Engineer: The target is a glyoxalase/fosfomycin resistance/dioxygenase domain-containing protein: MQHLSNWIEIPVKDLPRAKKFYAQLFKAEFFDMKMGPLQYALFPTKDQYNSGALVQGDGYEPAQNGLLVYLNGGDDLNDILKQVKKSGGKVVMDKTFMGEEAGHVGIFIDTEGNRLGLQSMK

The starting nanobody, numbered sequentially along its chain, is: EVQLVESGGRLVRTGGSLRLSCAASGSTSSINLMGWFRQAPGKEREVVALINMFTGSTWHADFVKGRFTISRDNAKNTVYLQMNSLKPEDTAVYYCAAAAVRSRKEYWGQGTQVTVSS

A model of the two together, with the target as the first chain:
Amino acid sequence: MQHLSNWIEIPVKDLPRAKKFYAQLFKAEFFDMKMGPLQYALFPTKDQYNSGALVQGDGYEPAQNGLLVYLNGGDDLNDILKQVKKSGGKVVMDKTFMGEEAGHVGIFIDTEGNRLGLQSMK
Amino acid sequence: EVQLVESGGRLVRTGGSLRLSCAASGSTSSINLMGWFRQAPGKEREVVALINMFTGSTWHADFVKGRFTISRDNAKNTVYLQMNSLKPEDTAVYYCAAAAVRSRKEYWGQGTQVTVSS
């Protein structure tokens, strides 16, 4: 197993709002798919195994509890945390050093109410 | 390379029942959603029912709840639509559809005609 995660689905209540937020954080251009009431916005990727989607529909409820996923924070996650504040999210843990092997982490709430982490080595 | 073949469409009377089948073949392992759509003459195609191919969870449109039931035979990659208490308004071409969301692909069958008479 090269990576623990193959596919991540982030539940959203308002797909256009969520797309704008995450596009600003990650400079993402989404690929949209709709299957009846299920609406997907796929993050860009070179392959189908290391990415995810924003998903709106039955069974997809944003939450601040439970699973915490640490997303790729790029070169310096503080650049993303600054954008979170500008884009209508909330930073709940500022960039924090966790040691040389773990690097830095931060935690934010997105516009939909999900709690997510970020991790970067610098 | 997924092929979807619908069968079972025919003429039935109001109040009658009918079961549609959709057989999926080819590279089916990546399909996460399958379902039924319908299109009446001069109208836009509309979703009838969906099934998650990994979990078995189902969804039905409000206009068919209590009357139509989607199901799956996992061993044969076949999806069914049990249609009960049929009304003239249910007259349409019914399409089987599949999505491989992670591969950004959608597949459609050629459709099967359902006609509900008075």

Analyst: All structures and binding outcomes here are predicted rather than measured.

Engineer: Judge the nanobody's L33V variant, in CDR1: does binding to the target drop?

Analyst: No, predicted binding climbs. Leu33 lies against the target's Met35, Leu38 and Tyr40. Valine keeps Met35 and Leu38, while Tyr40 gains a hydrogen bond from the binder's Asn32. The shorter side chain may let the loop settle closer. This candidate becomes the reference, the design that further replacements build on and are compared with.

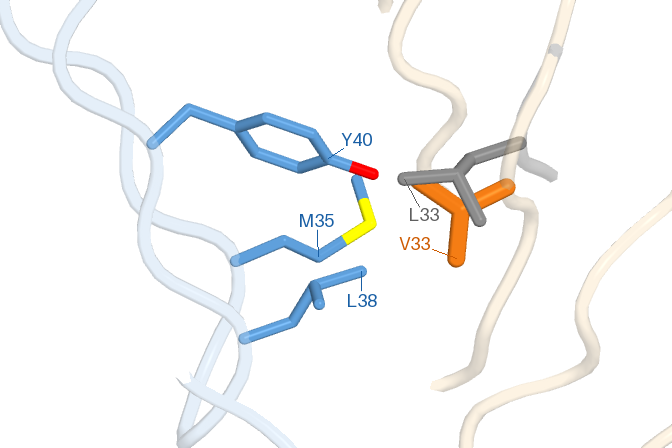
L33V beside target Met35, Leu38 and Tyr40, with the old side chain gray, the new one orange and target residues blue. Only one of the repeated predictions is pictured each time, with dashes for its possible hydrogen bonds; the text follows the consensus of the predictions, so the two can differ.

Engineer: Would you expect V101F, in CDR3, to loosen the binder's hold?

Analyst: Yes, the predicted hold loosens greatly. Val101 nestles against the target's Met33, Tyr40 and Leu42, whereas the phenylalanine candidate cannot be placed reliably on the target. The patch is hydrophobic, but an aromatic ring is probably too large for it.

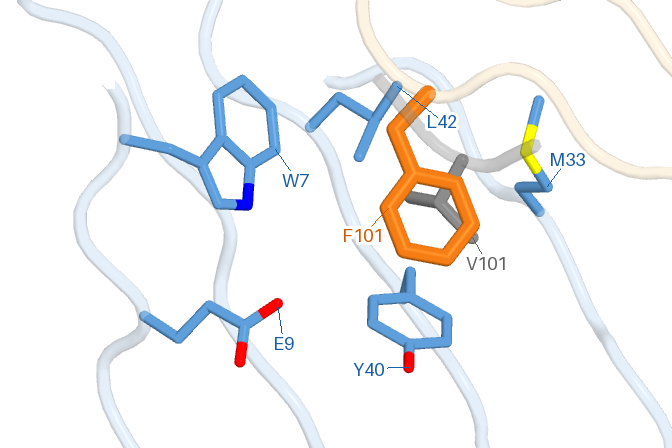
V101F with target Trp7, Glu9, Met33, Tyr40 and Leu42.

Engineer: Does W59N, in CDR2, reduce binding?

Analyst: Yes, it reduces predicted binding. Trp59 rests on the target's Pro37, and asparagine trades that contact for a hydrogen bond to the target's Asp58. An aromatic face against proline seems worth more here than a polar bond that must compete with water.

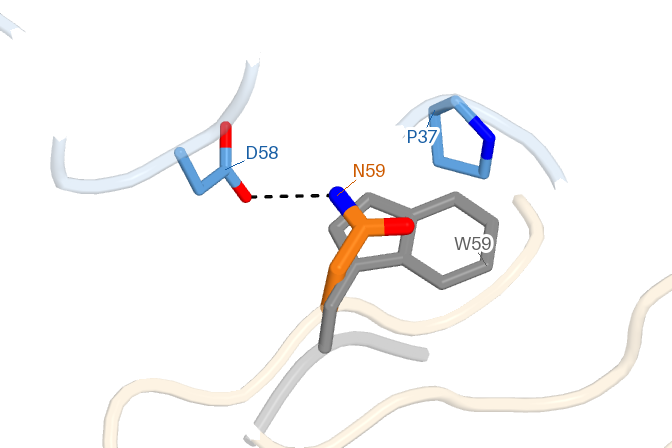
W59N with target Pro37 and Asp58.

Engineer: Before I put R104K on the order sheet, does it hurt binding?

Analyst: No, it is predicted to be essentially neutral. At this CDR3 position, both arginine and lysine lie along the target's Phe31 and Leu42, suggesting that either long side chain supplies the needed surface. The reference keeps arginine.

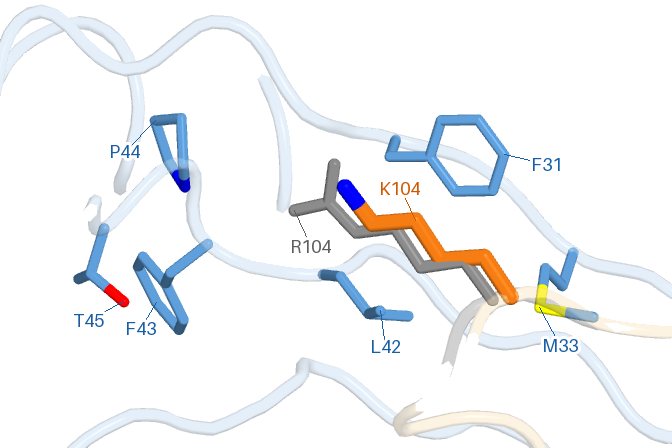
R104K with target Phe31, Leu42 and Phe43.

Engineer: Would A98W, in CDR3, strengthen the binder's grip?

Analyst: No, the modelled grip weakens sharply. Ala98 only grazes the target's Met35, and with tryptophan no dependable complex emerges. There is probably little room for such bulk at the base of the loop.

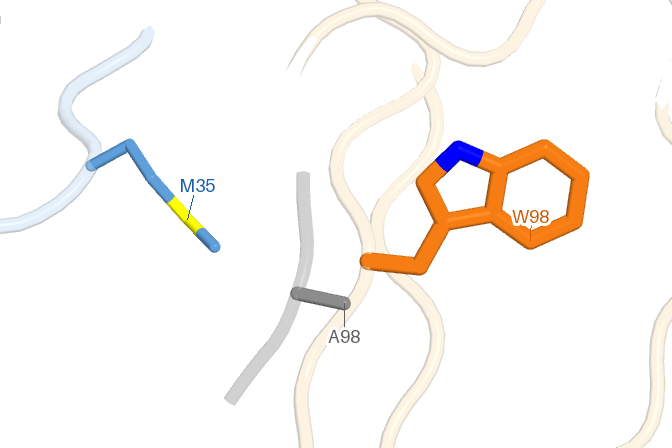
A98W with target Met35.

Engineer: Judge the candidate combining L50W in CDR2 with V101W and E106R in CDR3: does binding drop?

Analyst: Yes, predicted binding drops steeply. In the reference, Leu50 meets the target's Met35 and Pro37, Val101 fills its hydrophobic patch, and Glu106 skims the target's Met33 and Lys34. The candidate has no trustworthy placement. V101F makes bulk at position 101 a suspect, but these replacements cannot be judged separately.

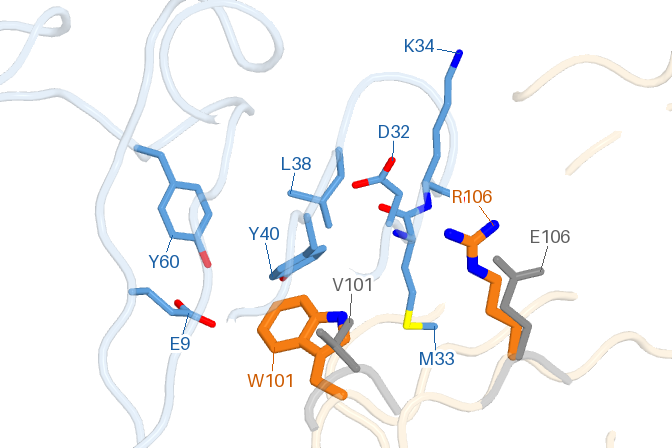
V101W and E106R, laid onto the reference's pose, with target Met33, Lys34 and Tyr40.

Engineer: Would you expect N32W, in CDR1, to loosen the hold?

Analyst: Yes, the computed hold is far looser. Asn32 hydrogen-bonds to the target's Tyr40, and with tryptophan the binding arrangement becomes uncertain. Losing the small polar amide, adding a large ring, or both could be responsible.

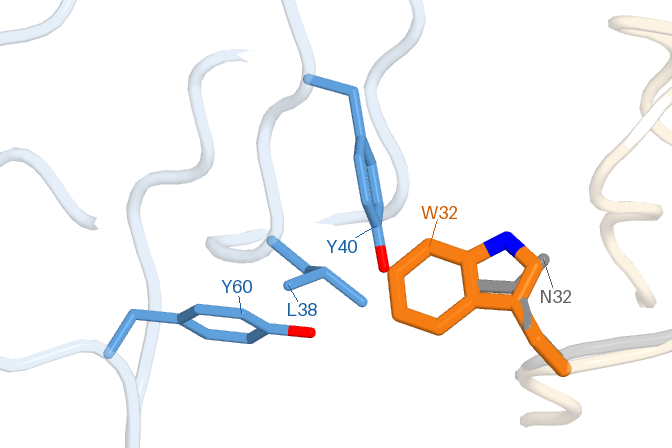
N32W, laid onto the reference's pose, with target Leu38, Tyr40 and Tyr60.

Engineer: Do V33A, N52R and A100V together, one in each CDR, reduce binding?

Analyst: Yes, they reduce it in the prediction. Ala33 only brushes the target's Met35 and Leu38, which valine covers. Position 52 swaps a faint contact with target Tyr60 for a hydrogen bond to the backbone of target Asp58, and Val100 newly grazes target Met33. Elsewhere on the binder, Asn32 loses its hydrogen bond and Val101 shifts from target Met33 to Trp7. Thinner packing may outweigh the gains, though no replacement is isolated.

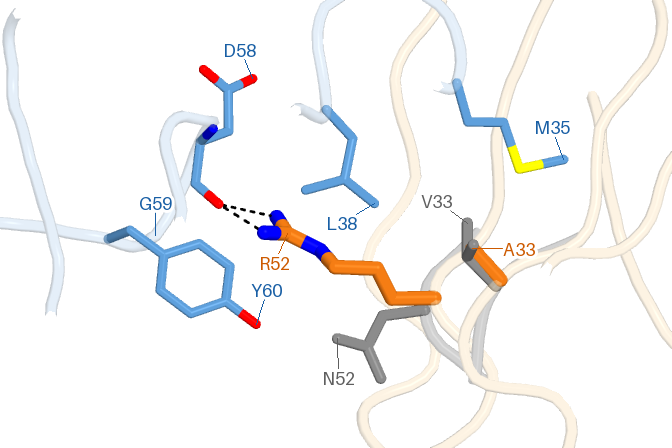
N52R and V33A with target Met35, Leu38, Asp58 and Tyr60.

Engineer: Before I order V101L, tell me: does it hurt binding?

Analyst: Yes, predicted binding suffers. Leucine keeps the target's Met33 and Tyr40 but exchanges Leu42 for Trp7. The binder's Leu50 picks up target Leu38, while its Asn32 loses the bond to Tyr40. Even a modest increase in size seems to disturb the fit, though less than phenylalanine does.

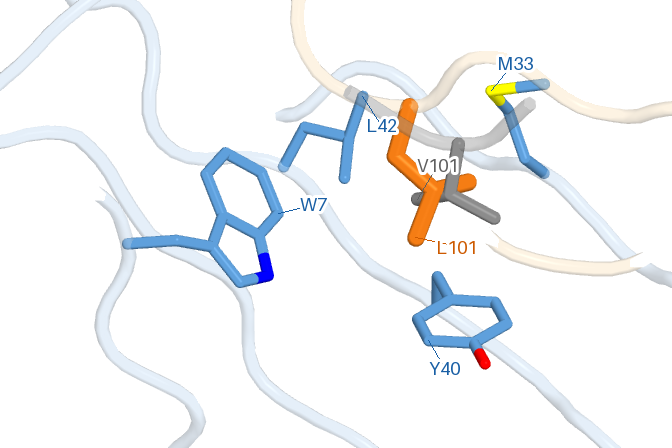
V101L with target Trp7, Met33, Tyr40 and Leu42.

Engineer: Would V33W strengthen the grip?

Analyst: No, it weakens the predicted grip. Tryptophan keeps the target's Leu38 and hydrogen-bonds to Tyr40, but gives up Met35. The binder's Asn32 loses its own bond to Tyr40, and target Met33 now meets the binder's Glu106 instead of Val101. Like the starting leucine, tryptophan may be larger than this spot prefers.

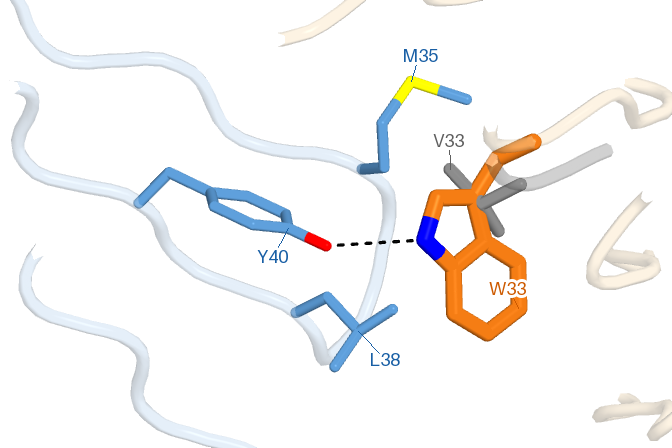
V33W with target Met35, Leu38 and Tyr40.

Engineer: Judge V33G, N52W and R102L together: does binding drop?

Analyst: Yes, computed binding falls a long way, and no convincing complex forms. In the reference, Val33 covers target Met35 and Leu38, Asn52 lightly touches target Tyr60, and Arg102 in CDR3 leans on target Trp7. The candidate removes a side chain, adds bulk and drops a charge all at once, so the cause stays open.

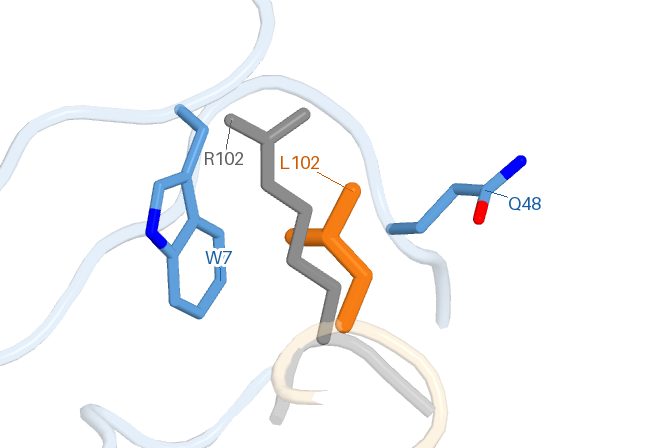
R102L, laid onto the reference's pose, with target Trp7 and Gln48.

Engineer: Would you expect N52R alone to loosen the hold?

Analyst: No, it tightens the predicted hold. Where asparagine hardly reaches the target's Tyr60, arginine lies against Leu38 and Tyr60 and hydrogen-bonds to the latter. Its reach apparently more than offsets losing the bond between binder Asn32 and target Tyr40. This candidate becomes the reference, and it suggests that the earlier combination suffers from V33A, A100V or both.

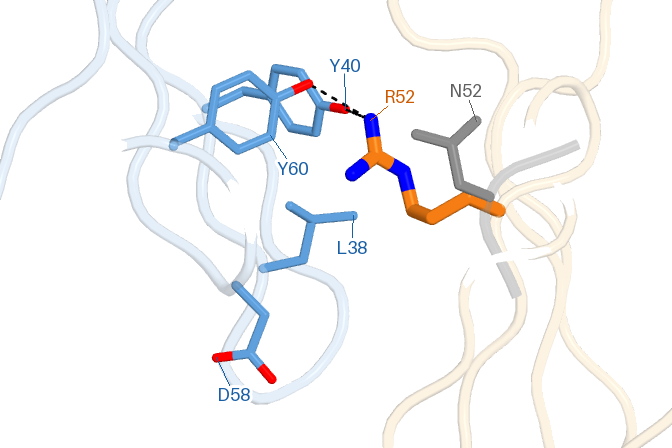
N52R with target Leu38, Tyr40, Asp58 and Tyr60.

Engineer: Does A99I, in CDR3, reduce binding?

Analyst: No, predicted binding holds. Alanine contacts the target's Met35, and isoleucine adds Tyr40, but the binder's Arg52 slips off target Leu38. The gain and loss may cancel, and the replacement is not kept.

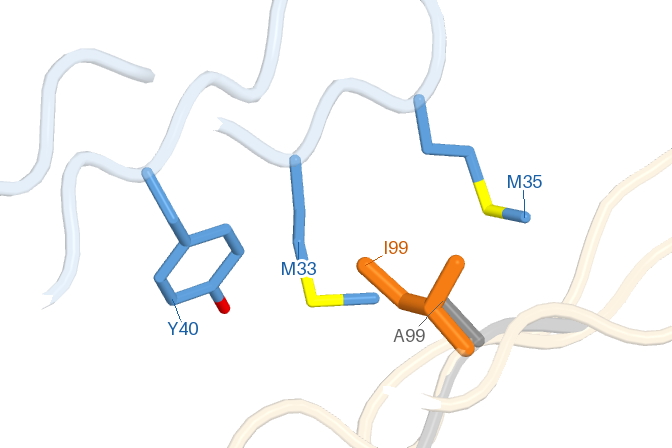
A99I with target Met33, Met35 and Tyr40.

Engineer: Before A99L goes on the order sheet, does it hurt binding?

Analyst: No, it is actually predicted to help. Leucine extends alanine's contact with target Met35 along the strand to Met33 and Lys34, although the binder's Arg52 loses its packing against target Tyr60. Leucine and isoleucine are the same size, so shape probably makes the difference. The reference now includes A99L.

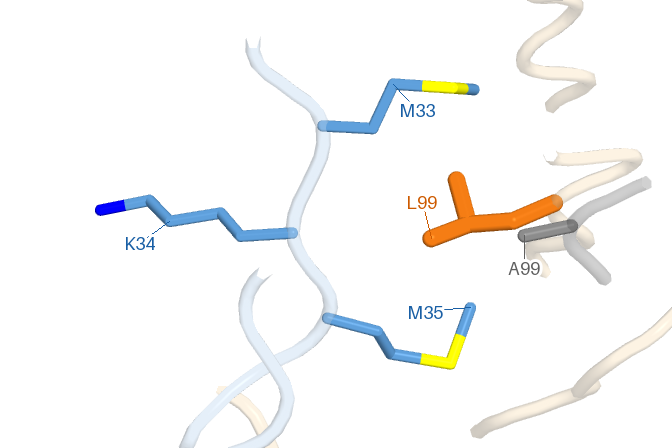
A99L with target Met33, Lys34 and Met35.

Engineer: Would G35D, in the binder's CDR1, strengthen the grip?

Analyst: No, the modelled grip is much weaker. Glycine scarcely meets the target's Met35, while aspartate presses against it. The binder's Leu50 moves from that methionine to target Leu38, its Leu99 trades target Lys34 for Tyr40, and its Val101 gains target Trp7. Burying a negative charge against a nonpolar side chain is the likely cost.

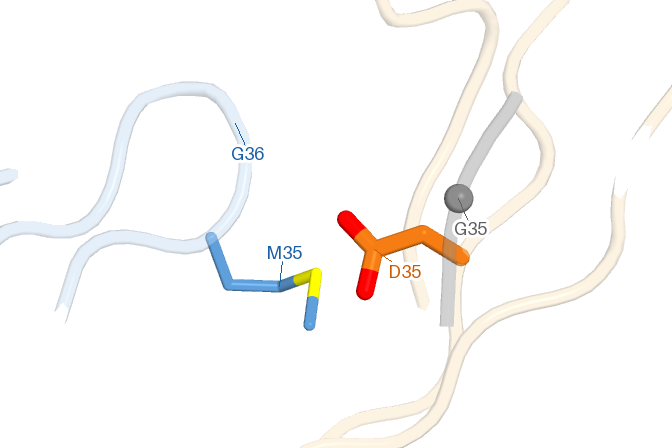
G35D with target Met35 and Gly36.

Engineer: Judge the CDR3 candidate with A98V, L99Q and A100V: does binding drop?

Analyst: Yes, it drops heavily in the prediction. Both valines remain as marginal to the interface as the alanines. Gln99 keeps target Met33 and Met35, and hydrogen-bonds to the Lys34 backbone in place of leucine's packing there. The binder's Arg52 and Val101 even gain target Tyr60 and Trp7, respectively. The contacts do not explain the loss; a buried polar amide or a strained loop might.

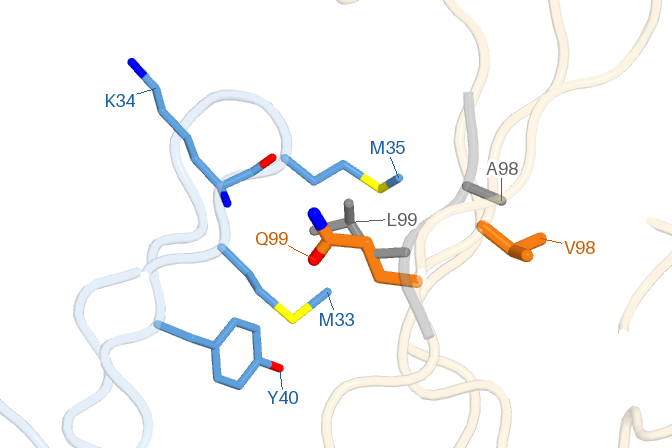
L99Q and A98V with target Met33, Lys34, Met35 and Tyr40.

Engineer: Would you expect R102H to loosen the hold?

Analyst: No, the expected hold is about the same. Histidine sits against the target's Trp7 as arginine does, perhaps because both offer a flat group to the indole ring. Arginine stays in the reference.

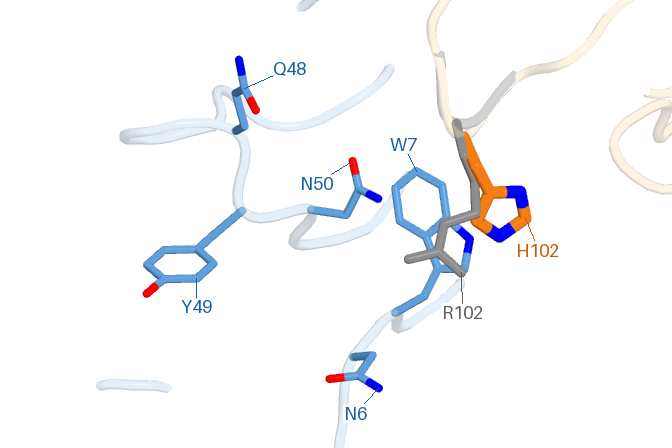
R102H with target Asn6, Trp7 and Gln48.

Engineer: Do L50T in CDR2, plus L99M and S103R in CDR3, reduce binding?

Analyst: No, they increase predicted binding. Thr50 retains leucine's contact with target Met35. Met99 keeps target Met33, Lys34 and Met35 and adds Tyr40, to which the binder's Asn32 bonds again. Position 103 makes no lasting contact as serine or arginine. Flexible methionine may follow the surface better, but the credit belongs to the set, and all three enter the reference.

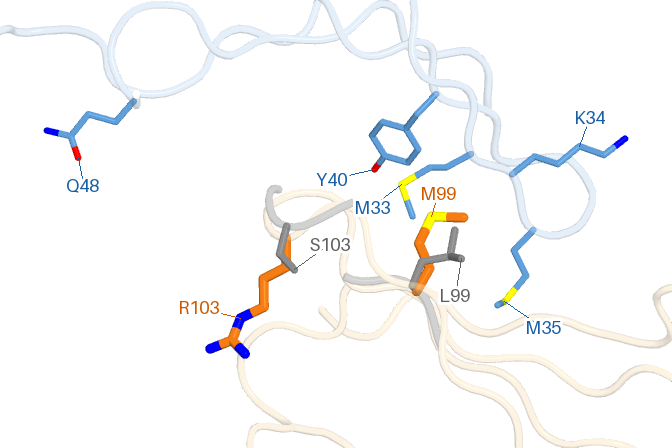
L99M and S103R with target Met33, Lys34, Met35, Tyr40 and Gln48.

Engineer: Would V101W by itself strengthen the grip?

Analyst: No, it severely weakens the predicted grip. Val101 sits against the target's Tyr40 and Leu42, and tryptophan leaves the binder without a reliable placement. Together with phenylalanine and leucine, this points to a tight size limit. Valine stays.

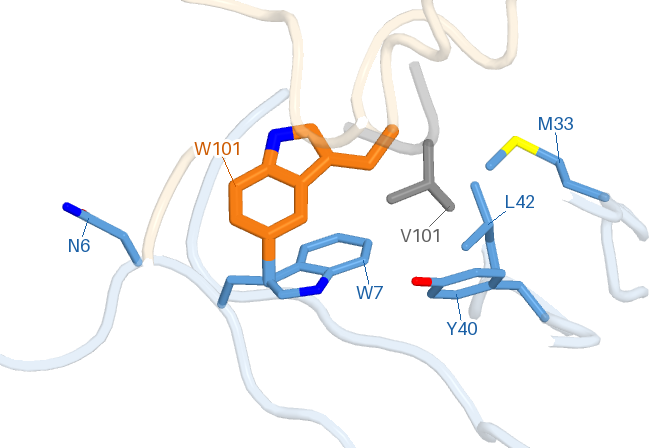
V101W with target Trp7, Met33, Tyr40 and Leu42.

Engineer: Which candidate ranks best overall?

Analyst: The one carrying L33V, L50T, N52R, A99M and S103R relative to the start. Its predicted binding is far better than the starting design's, and its interface is modelled with confidence: EVQLVESGGRLVRTGGSLRLSCAASGSTSSINVMGWFRQAPGKEREVVATIRMFTGSTWHADFVKGRFTISRDNAKNTVYLQMNSLKPEDTAVYYCAAMAVRRRKEYWGQGTQVTVSS

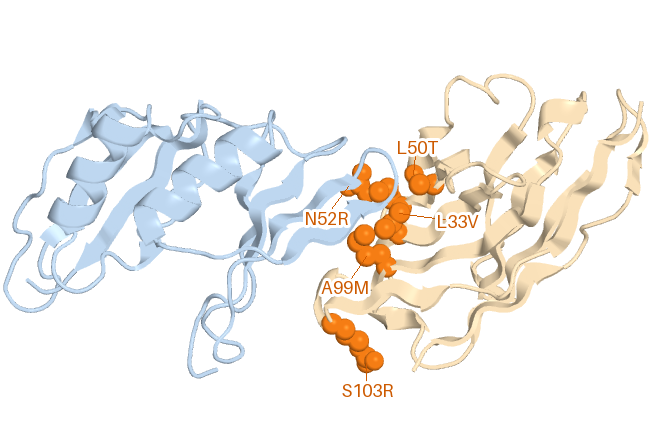
The whole final complex, with the target pale blue, the binder pale orange and side chains that differ from the start as orange spheres.

Engineer: What does this target want from a binder?

Analyst: The predictions favor closely fitted, mostly nonpolar cover for the target strands bearing Met33, Met35, Leu38, Tyr40 and Leu42. On the binder, that means compact valines at 33 and 101, and leucine or methionine at 99. The binder's Thr50 and framework Phe37 help enclose target Met35, while framework Val47 meets target Gly36.

Around that core, they favor tryptophan at binder position 59 against target Pro37, and asparagine at 32 near target Tyr40. Arginine suits position 52, where in the best design it touches target Leu38 and hydrogen-bonds to the Asp58 backbone. There is some latitude at 102, with arginine or histidine against target Trp7, and at 104, with arginine or lysine along target Phe31 and Leu42.

They disfavor enlarging the binder's Val101, putting tryptophan at 32, 33 or 98, and replacing its Gly35 with aspartate. They also give little reason to trade well-fitted nonpolar packing for a new hydrogen bond.